Side-chain replacements in a minibinder against a ketosteroid isomerase-like protein

The target is a ketosteroid isomerase-like protein from Micrococcales.

Target sequence: MSADLTATTLRYYAMVDAGDVDGVIDWFAPEATYWRPGYPPMVGREALREFYGGERVIEYGAHTVEDLLVDGDRVAVRGRFEGELKDGSTARLGFADFLRYDGDGRVVERRSYFDTPAV

Starting binder sequence: DILEEYLEVFELIFAAFLRNLMKIFKKFLKKIRKSSPEVREDIKKETKKKFKRYYKDFLKNLDFLIKELKKKLN

All structures and changes in binding described here come from computation, not measurement.

1. In this binder, Arg19→Pro, Lys60→Leu and Leu65→Trp together are predicted to reduce binding sharply. Arg19, in the binder's first helix, hydrogen-bonds to the backbone of target Asp17 and lies against Ala18 and Gly19; proline holds no steady contact. On the second helix, Leu60 settles against target Thr64, while Trp65 finds no lasting partner. Binder Lys23 also loses its salt bridge to target Glu59. Helix distortion by proline is a plausible cause, though the three replacements cannot be separated. The starting design remains the running best.

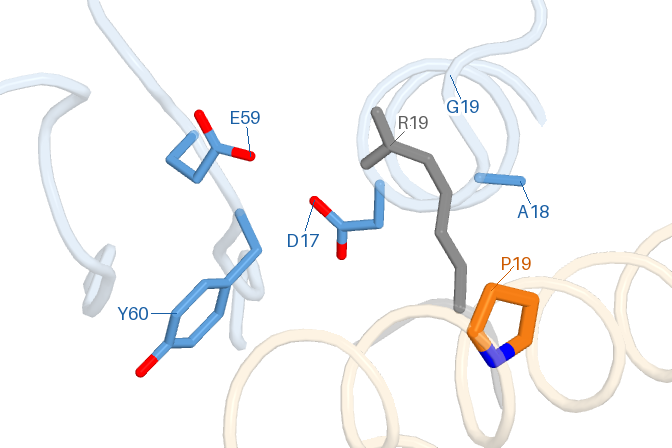
Arg19→Pro near target Asp17, Ala18 and Gly19, with the old side chain in gray, the new one in orange and target residues in blue. Here and below, any dashes link polar atoms that lie close in one sampled model; the text follows the consensus of the predictions, so the two can differ.

2. In the Ile13→Tyr variant, the modelled interaction with the target is strengthened. Isoleucine, in the first helix, only grazes Ala14 on the target's helix, whereas tyrosine rests against it. The longer aromatic side chain probably covers surface that isoleucine cannot reach. This candidate becomes the running best.

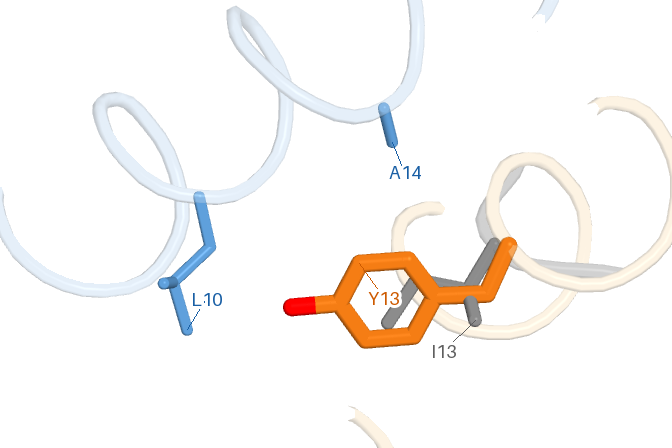
Ile13→Tyr with target Leu10 and Ala14.

3. The variant carrying Glu5→Arg, Tyr6→Trp and Lys23→Arg is predicted to show weaker binding than the running best. Arg5 lies against target Asp4 and Ala7 but lacks the glutamate's hydrogen bond to the Asp4 backbone. Trp6 keeps a hydrogen bond to Asp4 and extends to target Thr6 and Leu10, and Arg23 preserves the salt bridge to Glu59. Meanwhile, binder Val9 and Leu12 lose contact with target Leu10 and Ala14, respectively. The added bulk may unsettle the first helix, and the candidate is dropped.

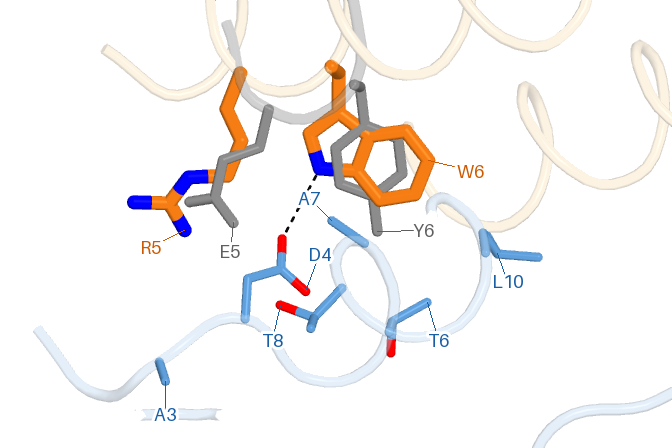
Tyr6→Trp and Glu5→Arg with target Asp4, Thr6, Ala7 and Leu10.

4. Introduced into the running best, Glu68→Gln produces no net change in predicted binding. Both side chains, late in the second helix, touch target Thr6. Glutamine keeps the shape of glutamate without its charge, which suggests that the charge matters little here. Glu68 stays.

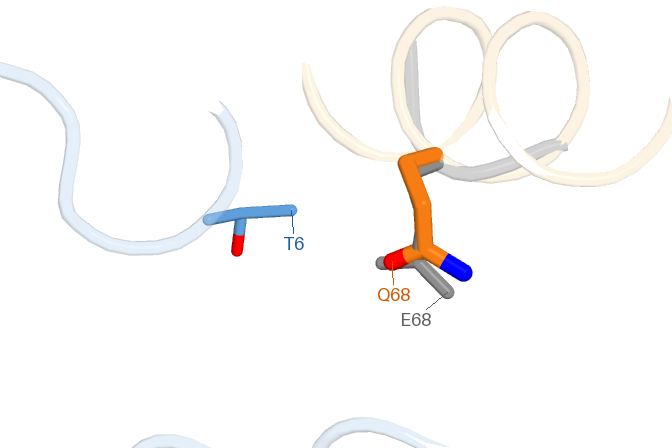
Glu68→Gln beside target Thr6.

5. Under the Lys60→Glu variant, interaction with the target is expected to be essentially unaffected. Lysine only brushes Thr64 on a target strand; glutamate lies against it and forms a salt bridge with target Arg80. Binder Asp57 also pairs with Arg80 but withdraws from target Ala62 and Thr64. The new ion pairs may merely offset lost packing, and Lys60 is retained.

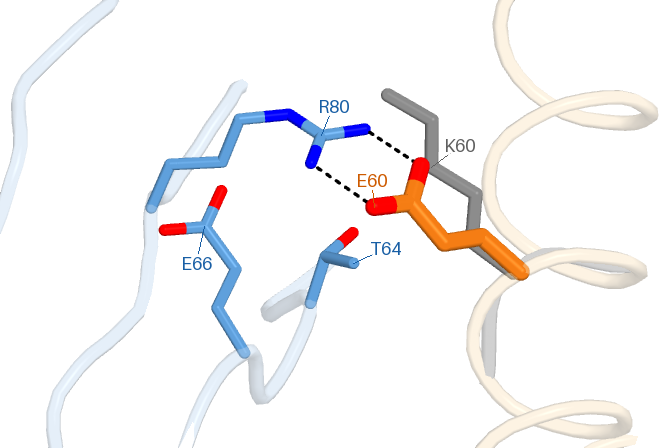
Lys60→Glu with target Thr64, Glu66 and Arg80.

6. In this binder, Ala16→Ile is predicted to reduce binding severely. The alanine, midway along the first helix, sits against target Asp17 and Ala18. Isoleucine adds Ala14, but binder Leu12, Arg19 and Asn20 lose contact with target Met15, Gly19 and Tyr60, respectively. A branched side chain probably props the helix away from the target where the two approach closely. Ala16 stays.

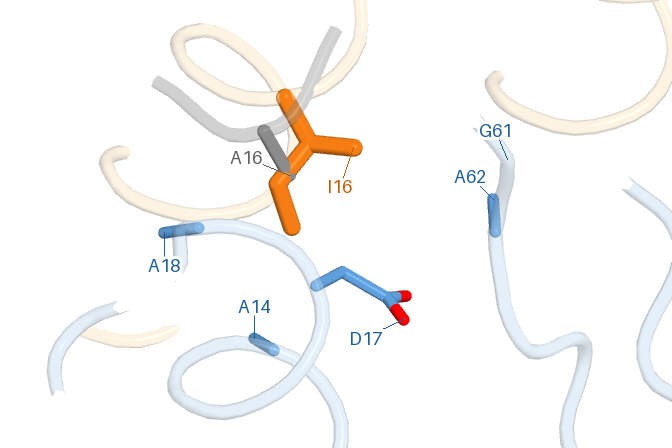
Ala16→Ile among target Ala14, Asp17, Ala18, Gly61 and Ala62.

7. In the Lys23→Met variant, the computed interaction with the target is preserved. Methionine gives up the salt bridge to target Glu59 but lies along both Glu59 and Tyr60, much as the hydrocarbon part of a lysine can. Binder Lys27 now pairs with Glu59, and Arg19 hydrogen-bonds to its backbone, so these neighbours may compensate. The replacement is not carried forward.

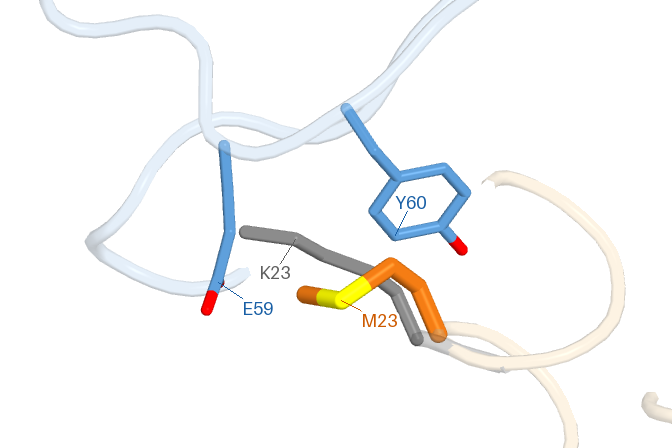
Lys23→Met beside target Glu59 and Tyr60.

8. The Arg53→Asp variant is expected to show binding on par with the running best. Arginine, in the second helix, forms a salt bridge with target Glu82 but also lies near the like charge of target Arg92. Aspartate loses the bridge and brings its own negative charge near Glu82. Attraction and repulsion may roughly cancel for arginine, leaving little to lose. Arg53 is kept.

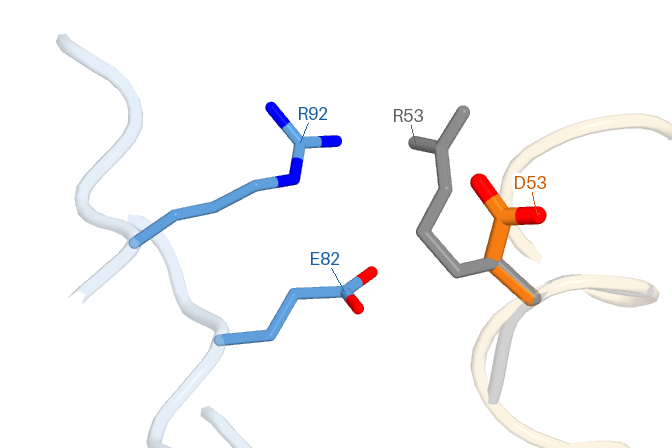
Arg53→Asp with target Glu82 and Arg92.

9. Introduced together into the running best, Ile2→Asn, Lys23→Ser and Phe64→His produce a predicted loss in binding. Asn2 scarcely reaches target Asp4, which isoleucine lies against, and Ser23 keeps Tyr60 but loses the Glu59 salt bridge. Phe64, in the second helix, spans target Leu10 and the strand from Val65 to Leu68; the smaller, more polar histidine retains only Leu10 and Val65. Poorer coverage of this partly hydrophobic patch is a likely contributor, although it is not tested alone. The candidate is set aside.

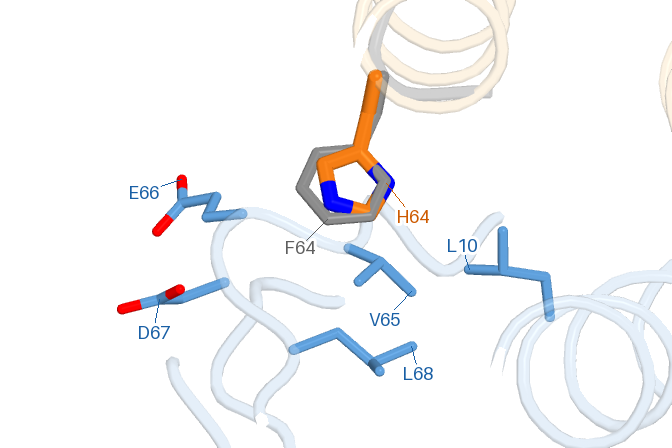
Phe64→His with target Leu10 and Val65 through Leu68.

10. Under the Arg53→Glu variant, interaction with the target is predicted to be unaffected. The charge relationships reverse: glutamate forms a salt bridge with target Arg92 and sits near the like charge of Glu82. Together with the aspartate result, this suggests that the mixed-charge patch has no strong preference for either sign. The running best is unchanged.

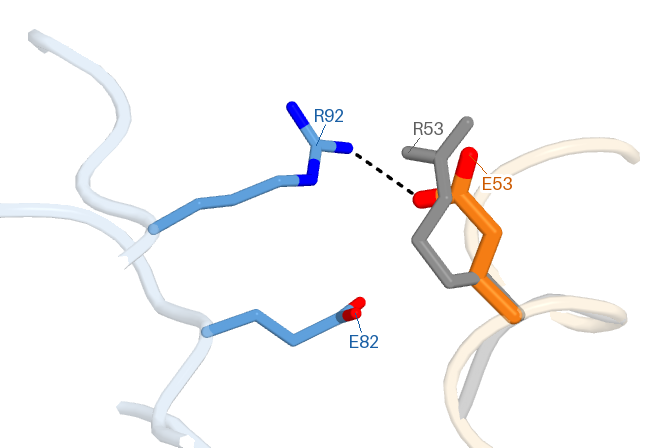
Arg53→Glu with target Glu82 and Arg92.

11. In this binder, Tyr54→Phe does not appreciably alter computed binding. Removing the hydroxyl from this second-helix residue removes a hydrogen bond to the backbone of target Glu82, but the ring still covers Tyr60, Gly61, Ala62 and Glu82. Whatever the position contributes therefore seems to come from the ring. Tyr54 remains.

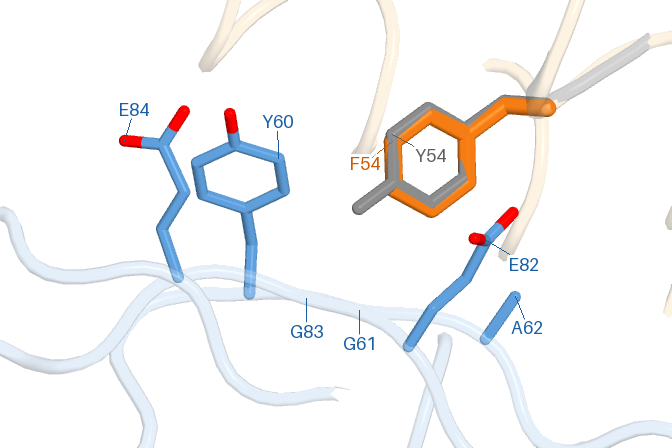
Tyr54→Phe with target Tyr60, Gly61, Ala62 and Glu82.

12. In the Ala16→Phe variant, the predicted interaction with the target is weakened. The ring keeps target Asp17 and Ala18 and reaches Ala14 and Ala62, while binder Arg19 parts from target Gly19 and binder Tyr54 no longer rests against target Glu82. As with isoleucine, extra bulk appears to disturb the surrounding fit, although the penalty is smaller. The candidate is discarded.

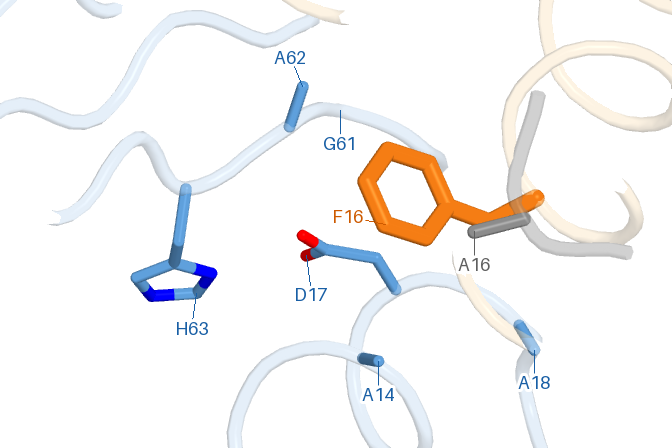
Ala16→Phe among target Ala14, Asp17, Ala18 and Ala62.

13. The Leu12→Asp variant is predicted to show weaker binding than the running best. Leucine, in the first helix, lies across Arg11, Ala14 and Met15 of the target's helix. Aspartate exchanges that packing for a salt bridge to Arg11, with which binder Glu8 also pairs. These ion pairs, competing with water, apparently cannot repay the lost nonpolar contact. Leu12 is retained.

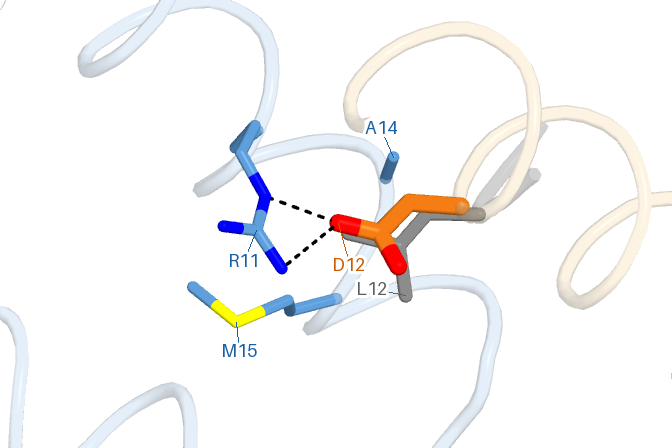
Leu12→Asp with target Arg11, Ala14 and Met15.

14. Introduced together into the running best, Asp1→Ser, Glu5→Gln and Asp57→Ile produce a predicted gain in binding. At the binder's N-terminus, Ser1 touches target Met1, where aspartate has no steady partner. Gln5 also meets Met1, keeps the hydrogen bond to the Asp4 backbone and adds one to the Ser2 backbone. In the second helix, Ile57 keeps target Ala62 and gives up Thr64, while removing a negative charge from beside Glu82. Shedding acidic groups may suit this acidic target, but no single replacement can be credited. All three pass into the new running best.

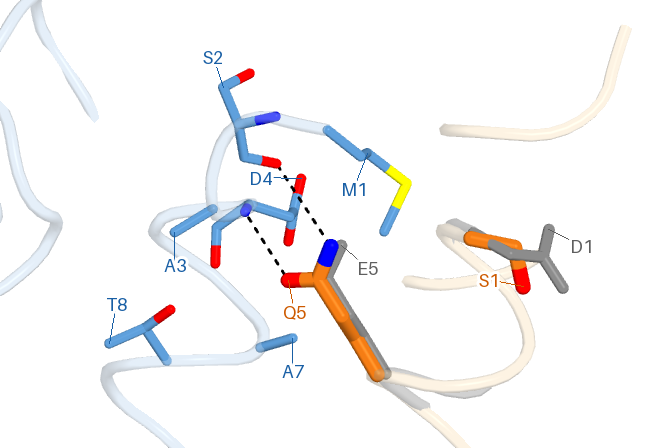
Glu5→Gln and Asp1→Ser with target Met1, Ser2, Ala3 and Asp4.

15. Under the variant combining Ser1→Asn, Ala16→Gly and Arg53→Ile, interaction with the target is expected to be unaffected overall. Asn1 lets go of target Met1, and Gly16 only skims Asp17 and Ala18. Ile53 lies against target Glu82 with neither the salt bridge nor the repulsion from Arg92, and binder Tyr54 and Ile57 also close on Glu82. Small losses and gains may balance, and none of the replacements is adopted.

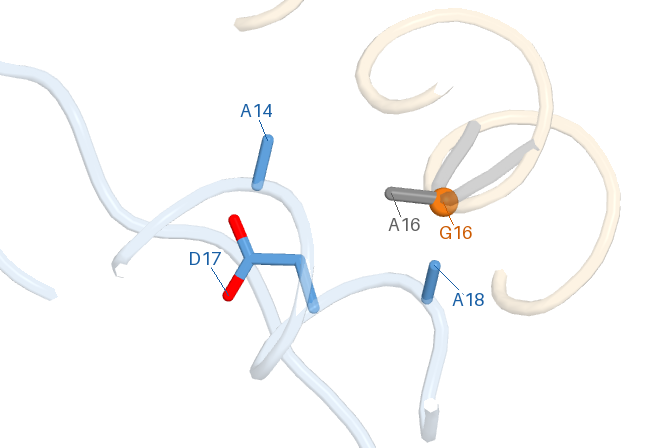
Ala16→Gly with target Ala14, Asp17 and Ala18.

16. In this binder, Lys23→Ala, Lys27→Arg and Arg53→Lys jointly leave predicted binding unaltered. Ala23 keeps target Tyr60 but loses Glu59. Arg27 leaves target Tyr60 and Glu84, takes over the Glu59 salt bridge and hydrogen-bonds to the backbone of Leu85. Lys53 pairs with both Glu82 and Glu84. The same target acids thus remain engaged by different partners, which may explain the tolerance. The running best stands.

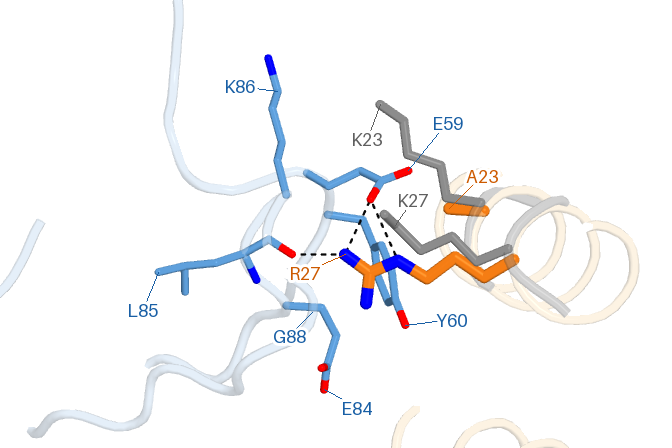
Lys27→Arg and Lys23→Ala with target Glu59, Tyr60, Glu84 and Leu85.

17. In the Val9→Ser variant, the modelled interaction with the target is weakened. Valine, in the first helix, nestles against target Ala7, Leu10 and Arg11, whereas serine offers only a hydrogen bond to the Ala7 backbone. As at binder position 12, a polar interaction seems a poor substitute for nonpolar packing along this target helix. Val9 stays.

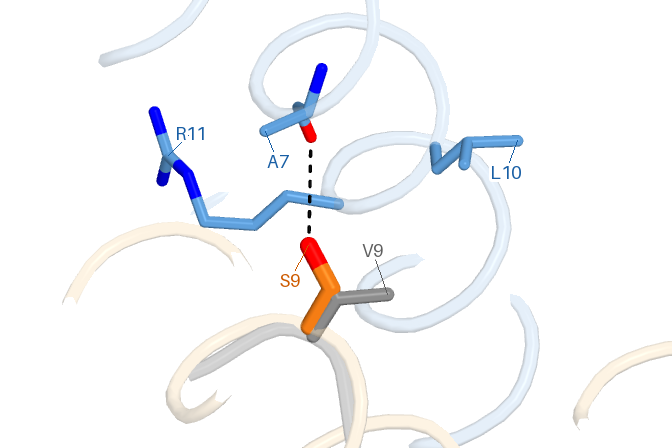
Val9→Ser with target Ala7, Leu10 and Arg11.

18. The Ala16→Gly variant, now without accompanying replacements, is expected to show binding on par with the running best. Without the methyl group, contact with target Asp17 and Ala18 becomes marginal. Set beside the isoleucine and phenylalanine results, this suggests that smallness matters more here than the alanine's own contacts. Ala16 is kept.

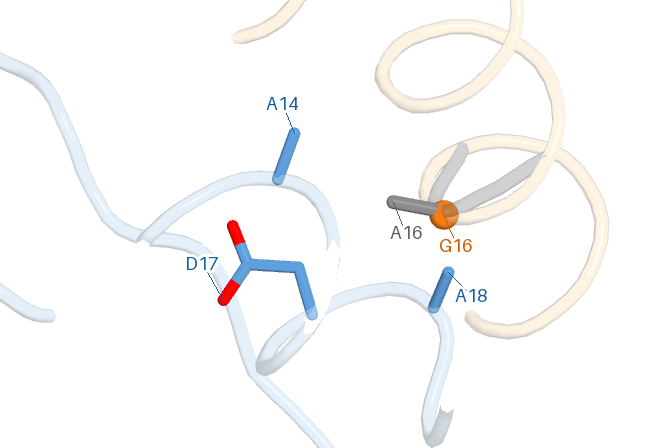
Ala16→Gly alone, with target Ala14, Asp17 and Ala18.

19. Introduced together into the running best, Tyr6→Gln, Ala16→Met and Glu68→Ser produce a large predicted loss in binding. No reliable bound arrangement emerges, so the new contacts are unknown. In the running best, Tyr6 hydrogen-bonds to target Asp4 and touches Ala7, Ala16 meets Asp17 and Ala18, and Glu68 touches Thr6. Crowding by methionine would agree with the other enlargements at binder position 16, but the other two replacements may share the blame. The candidate is not taken up.

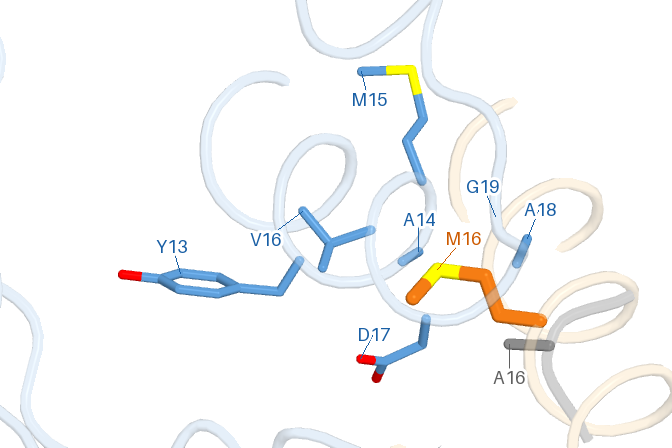
Ala16→Met, with the variant overlaid on the earlier design's pose, near target Ala14, Met15, Asp17 and Ala18.

The best design overall is candidate 14, which carries Asp1→Ser, Glu5→Gln, Ile13→Tyr and Asp57→Ile. Its interface is modelled with confidence, and it is predicted to bind better than the starting design.

Final binder sequence: SILEQYLEVFELYFAAFLRNLMKIFKKFLKKIRKSSPEVREDIKKETKKKFKRYYKIFLKNLDFLIKELKKKLN

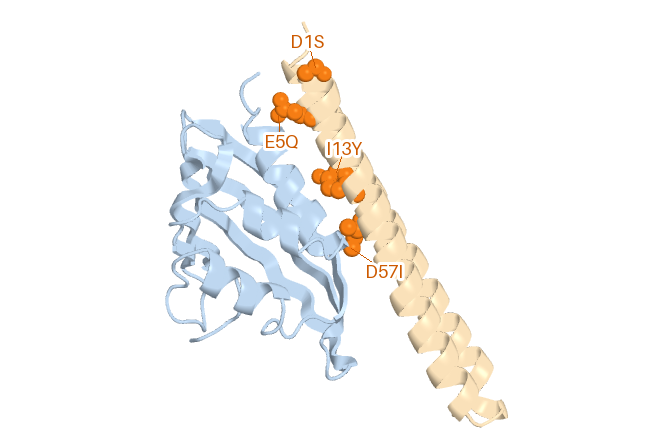
The whole final complex, with the target in pale blue, the binder in pale orange and the side chains that differ from the start as orange spheres.

Against this target, the predictions favour a close, largely nonpolar fit along the helix running from Ala7 to Ala18. On the binder, that means hydrophobic side chains such as valine at 9 and leucine at 12, tyrosine over isoleucine at 13, and alanine or glycine at 16. On the second helix, a ring at 54 covers target Tyr60 to Ala62, with or without a hydroxyl, and Phe64 bridges the target's helix and strand, though its importance is inferred only from a combined candidate. Binder Asn20 and Asn61 hydrogen-bond to the strand's backbone in the model but are never varied. Uncharged residues at binder positions 1, 5 and 57 are favoured as a group.

Charge appears negotiable at binder positions 23, 53, 60 and 68, where removing or reversing it at one position leaves predicted binding about the same. The predictions argue against bulk at 16, against trading the packing at 9 or 12 for a hydrogen bond or salt bridge and, less certainly, against proline within the first helix.